The target is 7,8-dihydroneopterin aldolase.

Target sequence: MQDKVFIRQLQVNTIIGVFDFEKQAKQPLFFDVDMLTDFAKAAQSDNVDDVVDYAKVSARIIAHCEATQVELLETLAEQLATIILSEFAVSQVILRISKPQAVLEAQTVGIEIMRKKQS

Starting binder sequence: GASEEEREREREAYRLQQMFKERMRELLFMLKAIEAAGGADPEAYEAAEELYNEIEAAFREQVKKYPDYLIYYQHFLDALRDMLDELQ

All structures and outcomes here come from a prediction model rather than measurement, so real binding may differ.

## Step 1: L28->F and K32->M

With L28->F and K32->M in helix 1, the binder underperforms the starting design in silico. F28 lies against target L104 and E105, as the leucine does. M32, however, gives up the lysine's salt bridge to target E105 and finds no lasting partner. The missing charge pair is a plausible cause, though the two edits are not separated. Neither is kept.

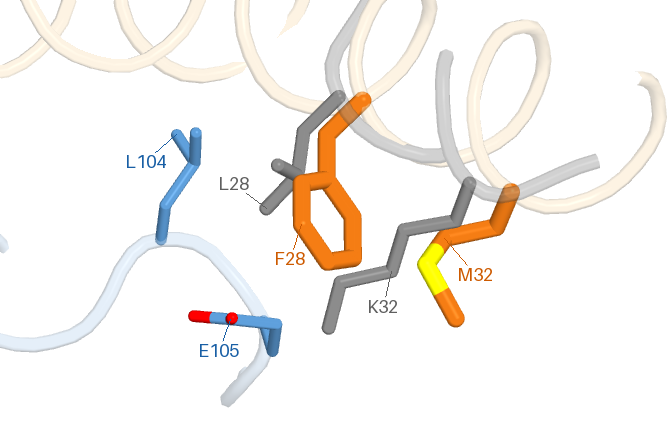
L28->F and K32->M beside target L104 and E105, with old side chains in gray, new ones in orange and target residues in blue. In every panel, a dashed line is a polar contact in that particular model; a bond that most other predictions lack is treated as absent in the text.

## Step 2: D68->N

The loop edit D68->N underperforms in silico and is dropped. Either residue forms a backbone-to-backbone hydrogen bond with target K26, and binder E10 even gains a salt bridge to that lysine. The contacts do not explain the setback.

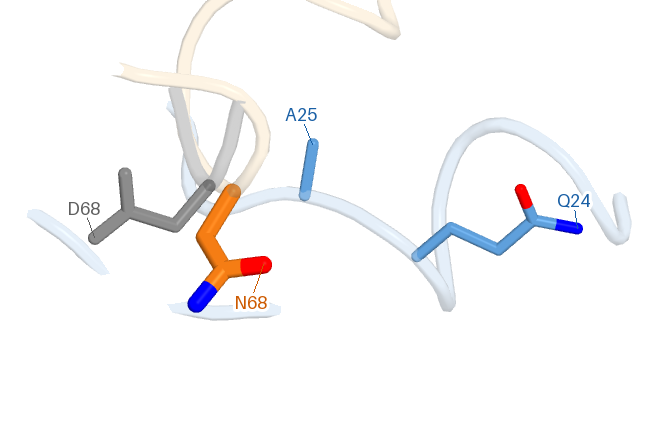
D68->N near target Q24 and A25.

## Step 3: M24->F and H75->V

Combining M24->F in helix 1 with H75->V in helix 3 gives a design that underperforms in silico. In the current lead, M24 rests on target L104 and H75 on target F21. The variant cannot be placed reliably on the target, so its contacts are unknown and neither edit can be singled out. Both are discarded.

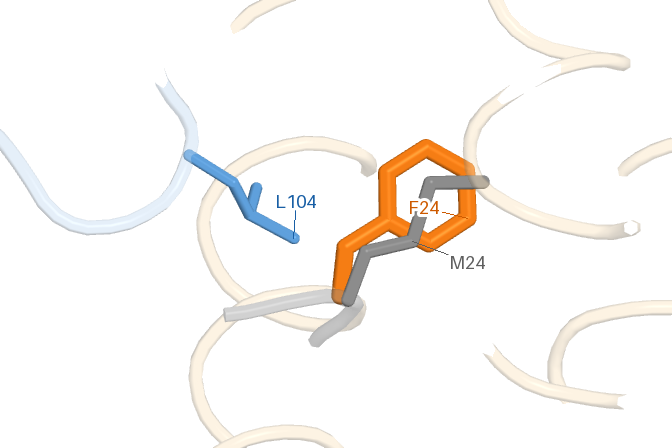
M24->F next to target L104.

## Step 4: M24->V

M24->V underperforms the current lead in silico. Valine still reaches target L104, so no partner is lost. A short, branched side chain may fit this leucine less closely than flexible methionine, and valine is also less suited to a helix. M24 stays.

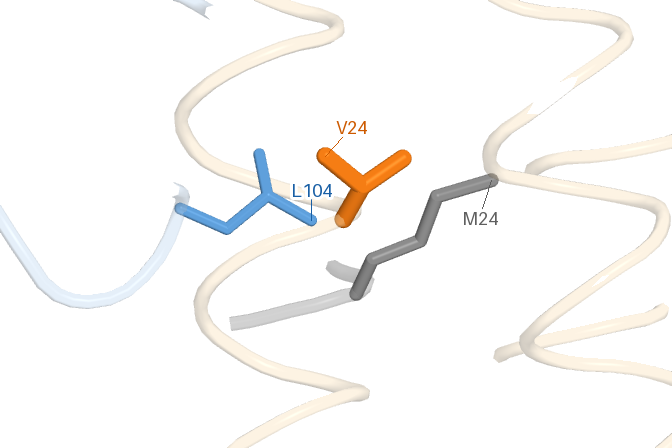
M24->V next to target L104.

## Step 5: L28->Q

Made in helix 1, L28->Q underperforms in silico. Glutamine keeps the contacts with target L104 and E105 and adds a hydrogen bond to E105. Elsewhere, binder K21 loses touch with target Q101, and binder F29 with target E105. The new bond may not repay those losses or the cost of putting an amide against a hydrophobic side chain. Leucine is retained.

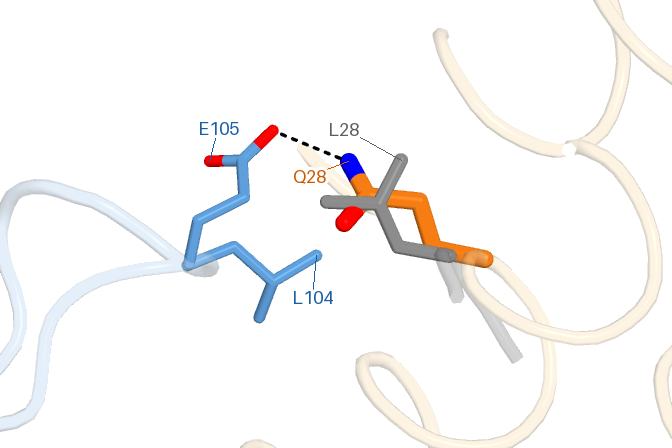
L28->Q with target L104 and E105.

## Step 6: F76->Q

The binder carrying F76->Q in helix 3 underperforms in silico. Glutamine trades the ring's contact with target L104 for a hydrogen bond to the backbone of target Q101, and binder R25 also stops leaning on L104. This suggests that covering the leucine is worth more than the polar contact that replaces it. The edit is set aside.

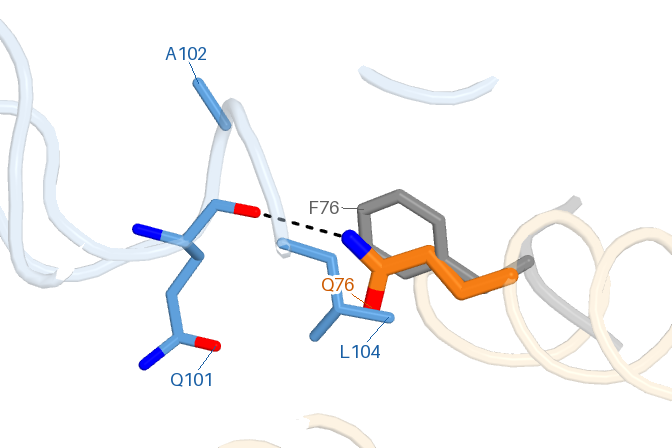
F76->Q among target Q101, A102 and L104.

## Step 7: Y69->W

In the binder's loop, Y69->W underperforms in silico and is not adopted. Tyrosine contacts both N13 and K26 of the target, whereas tryptophan keeps only N13. Binder K21 also loses its contact with target Q101. The larger indole may be unable to settle where a single ring fits.

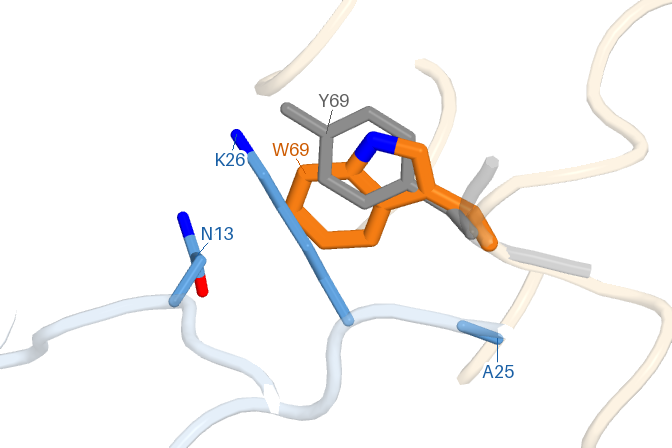
Y69->W near target N13, A25 and K26.

## Step 8: Y14->N and Q17->M

Together, Y14->N and Q17->M in helix 1 outperform the current lead in silico by a wide margin. Y14 lies across target Q11, P28 and F30, while the smaller N14 hydrogen bonds to target Q11 and N13. M17 gives up the glutamine's bond to the target K26 backbone and rests on target P28 instead. Binder E10 gains a hydrogen bond to target N13, and binder R25 one to the target A106 backbone, although binder K21 and F29 lose contact with target L104 and E105, respectively.

The pair appears to match the target's strands better, with a polar group facing the amides and a nonpolar one facing the proline. The gain cannot be assigned to either edit alone, and both enter the new lead.

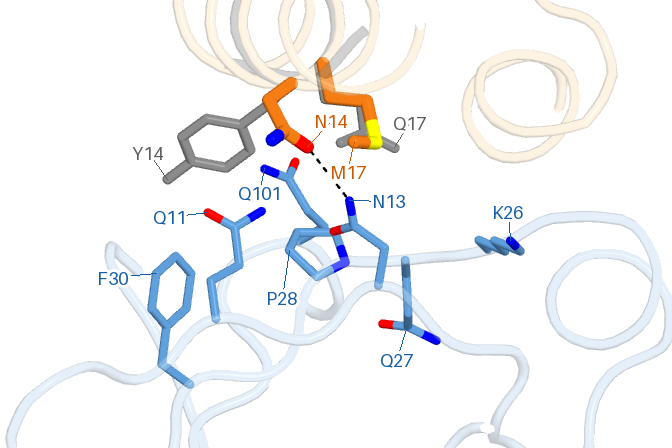
Y14->N and Q17->M with target residues including Q11, N13, K26, P28 and F30.

## Step 9: P67->N and Y72->R

P67->N in the loop and Y72->R in helix 3 jointly underperform in silico, and heavily. Position 67 only grazes target A25 with either residue. Y72 nestles among target F21, E22, Q27 and Q101. Arginine keeps the last two, adding contact with target A25 and a hydrogen bond to the Q101 backbone, but leaves F21 and E22.

Binder K21 regains target L104, while binder R25 loses its bond to target A106, and binder K32 and Y73 sit less closely against target E105 and Q101. Loss of the aromatic ring is a likely contributor, though removing proline could also loosen the loop. Neither edit is carried forward.

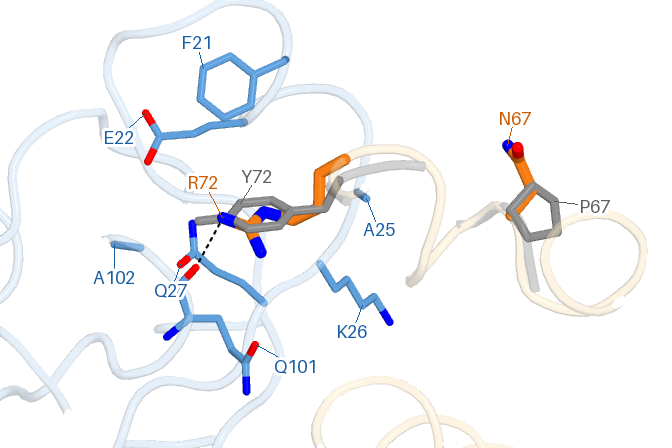
Y72->R and P67->N near target residues including F21, E22, A25, Q27 and Q101.

## Step 10: F76->Y

F76->Y outperforms the current lead in silico. The ring stays against target L104, and the residue now also hydrogen bonds to the backbone of target Q101, A102 and L104, while binder K21 loses its contact with Q101. Glutamine at this position offered a polar group at the expense of the hydrophobic contact. Tyrosine supplies both, which probably accounts for the gain, and it joins the lead.

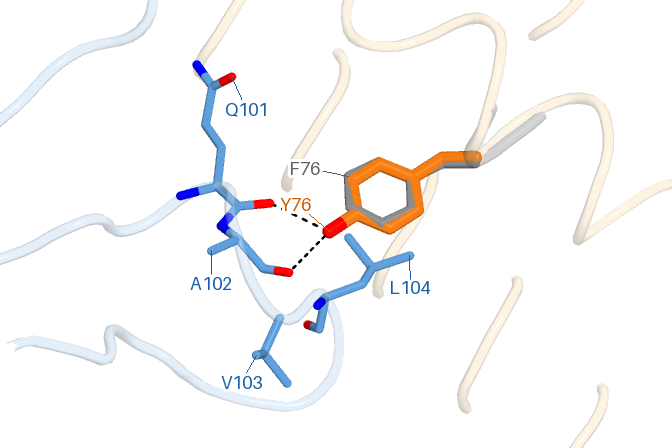
F76->Y beside target Q101, A102, V103 and L104.

## Step 11: Y73->F

The helix 3 edit Y73->F outperforms in silico and is carried forward. Removing the hydroxyl ends a hydrogen bond to target Q101, but the ring stays against that residue, and binder K21 regains contact with target L104. One reading is that this bond does not repay the cost of taking the hydroxyl out of water.

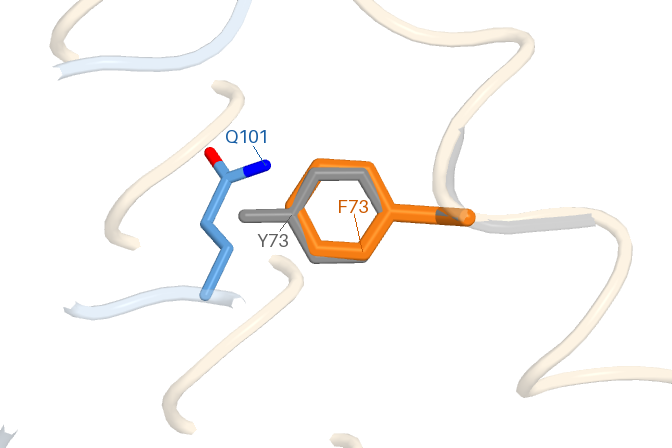
Y73->F next to target Q101.

## Step 12: Y69->F

With Y69->F, the binder roughly matches the current lead in silico. Phenylalanine touches target N13 and K26 just as tyrosine does. Taken with the tryptophan result, this suggests that ring size matters here and the hydroxyl contributes little. The lead keeps Y69.

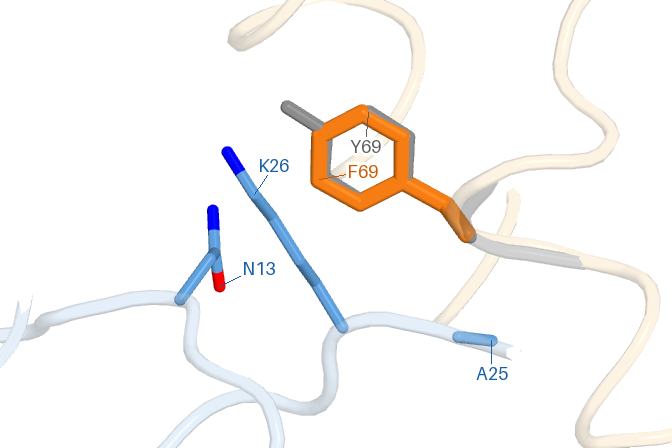
Y69->F near target N13, A25 and K26.

## Step 13: Y72->W

Y72->W underperforms in silico. In the current lead, Y72 contacts target F21, E22, Q27 and Q101 and also hydrogen bonds to the Q101 backbone. Tryptophan keeps F21, E22 and Q101 and reaches target A102, but loses Q27 and the hydrogen bond. An aromatic side chain alone seems insufficient, perhaps because the site suits the shape and hydroxyl of tyrosine. Y72 remains.

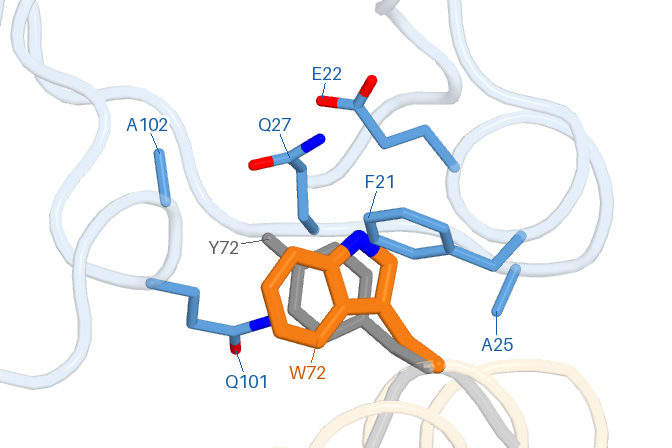
Y72->W among target residues including F21, E22, Q27, Q101 and A102.

## Step 14: N14->S

In silico, N14->S performs about level with the current lead. Serine preserves the hydrogen bonds to target Q11 and N13, so a small hydroxyl can apparently stand in for the amide. Binder R25 loses a bond to the target L104 backbone without evident cost. With no clear gain, N14 stays.

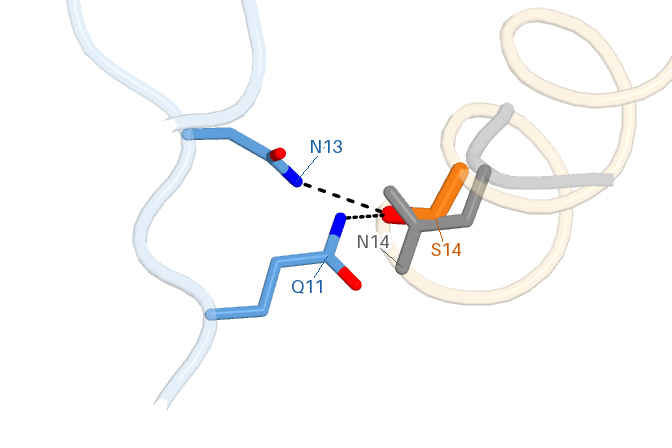
N14->S with target Q11 and N13.

## Step 15: K21->P and F29->A

The design with K21->P and F29->A, both in helix 1, underperforms severely in silico. K21 hydrogen bonds to the backbone of target P100, A106 and Q107 and lies along target L104, whereas proline merely brushes L104. A29 lacks the phenylalanine's contact with target E105, and binder R25 loses its bond to the E105 backbone.

A lysine amine is well suited to backbone carbonyls, while proline has no donor and tends to kink a helix. That edit is the likelier cause, but F29->A may share in the loss. Both are dropped.

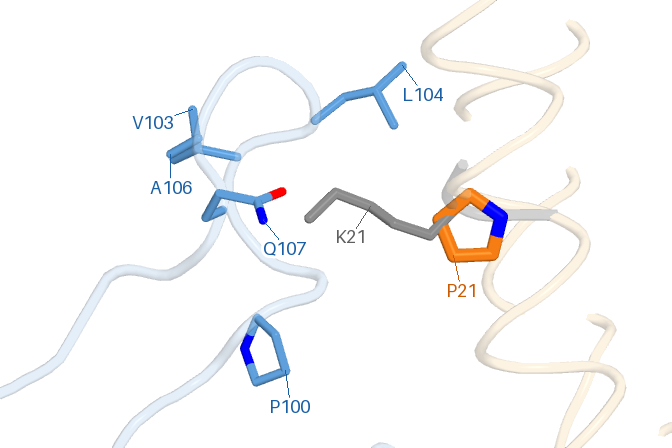
K21->P near target P100, V103, L104, A106 and Q107.

## Step 16: Y72->Q

Y72->Q underperforms the current lead in silico by a large margin. Glutamine still meets target F21 and picks up target A25 and a hydrogen bond to the target K26 backbone, but it leaves E22, Q27 and Q101. Binder Y76 also loses its bond to the target L104 backbone. Both variants without a ring at position 72 fare very poorly, and the tryptophan variant less so, which suggests that a flat aromatic surface is needed to span this site. Tyrosine is kept.

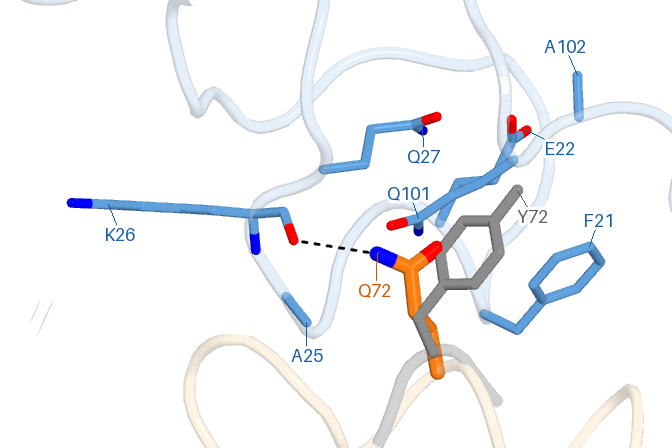
Y72->Q among target residues including F21, E22, A25, K26, Q27 and Q101.

## Step 17: K32->R

K32->R leaves performance in silico essentially unchanged. Arginine lies against target E105 and forms a salt bridge with it, as lysine does, while binder R25 loses its bond to the target L104 backbone. Either positive side chain seems to serve, and the lead retains K32.

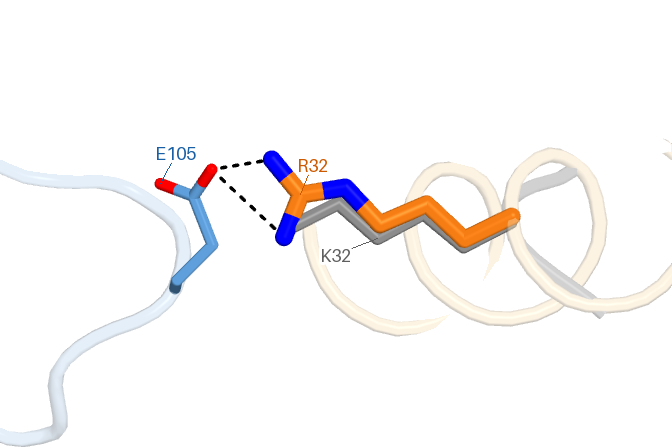
K32->R facing target E105.

## Step 18: N14->V

The binder with N14->V underperforms in silico, so the edit is not kept. Valine's side chain cannot hydrogen bond and only skims target Q11 and N13. Binder R25 again loses its bond to the target L104 backbone, but that also happens with serine at no clear cost. The missing polar group is therefore the more likely explanation.

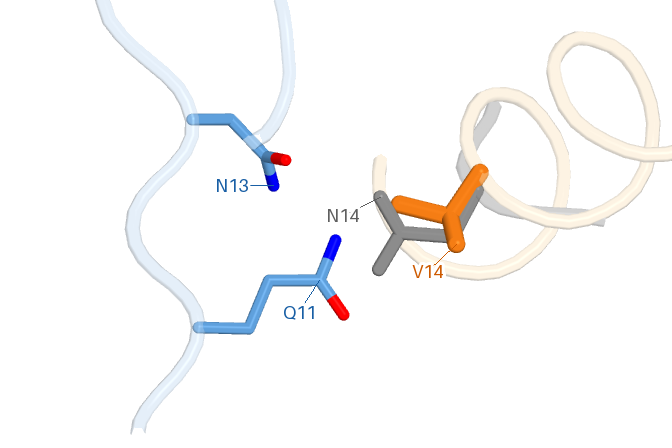
N14->V with target Q11 and N13.

## The final design

The best design overall is the lead from step 11, carrying Y14->N, Q17->M, Y73->F and F76->Y. It far outperforms the starting binder in silico, and its interface is predicted with confidence.

Final binder sequence: GASEEEREREREANRLMQMFKERMRELLFMLKAIEAAGGADPEAYEAAEELYNEIEAAFREQVKKYPDYLIYFQHYLDALRDMLDELQ

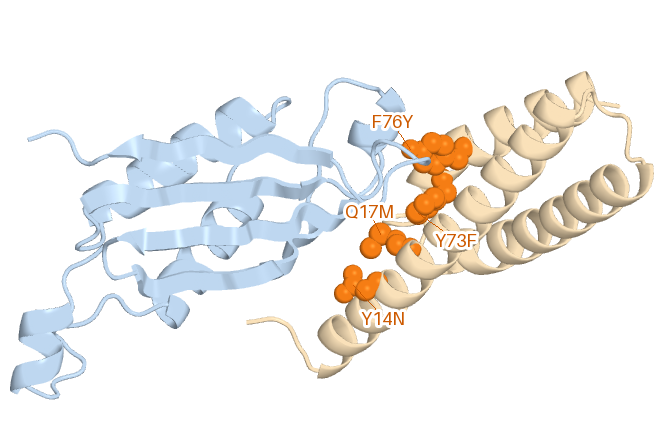
The whole final complex, with the target in pale blue, the binder in pale orange and side chains that differ from the start as orange spheres.

## What the target wants from a binder

Along the target's strands, the predictions favor a small polar residue, asparagine or serine, at binder position 14 to hydrogen bond with target Q11 and N13. This is paired with binder M17 against target P28.

At the target loop from P100 to Q107, they favor hydrogen bonds to the backbone together with nonpolar cover for L104. Binder K21, R25 and Y76 provide both, while M24 and L28 add to the cover. Binder position 32 suits lysine or arginine, opposite target E105.

Binder position 72 does best with tyrosine, which spans target F21, E22, Q27 and Q101. Position 73 prefers phenylalanine against target Q101, and position 69 accepts tyrosine or phenylalanine against target N13 and K26.

The predictions disfavor valine at binder positions 14 and 24, glutamine at 28, 72 and 76, tryptophan at 69 and 72, and asparagine at 68. Proline at 21 and loss of the charge at 32 also look unfavorable, though each is seen only alongside another edit. In general, a new hydrogen bond is not expected to help here when it comes at the expense of a well-fitted nonpolar contact.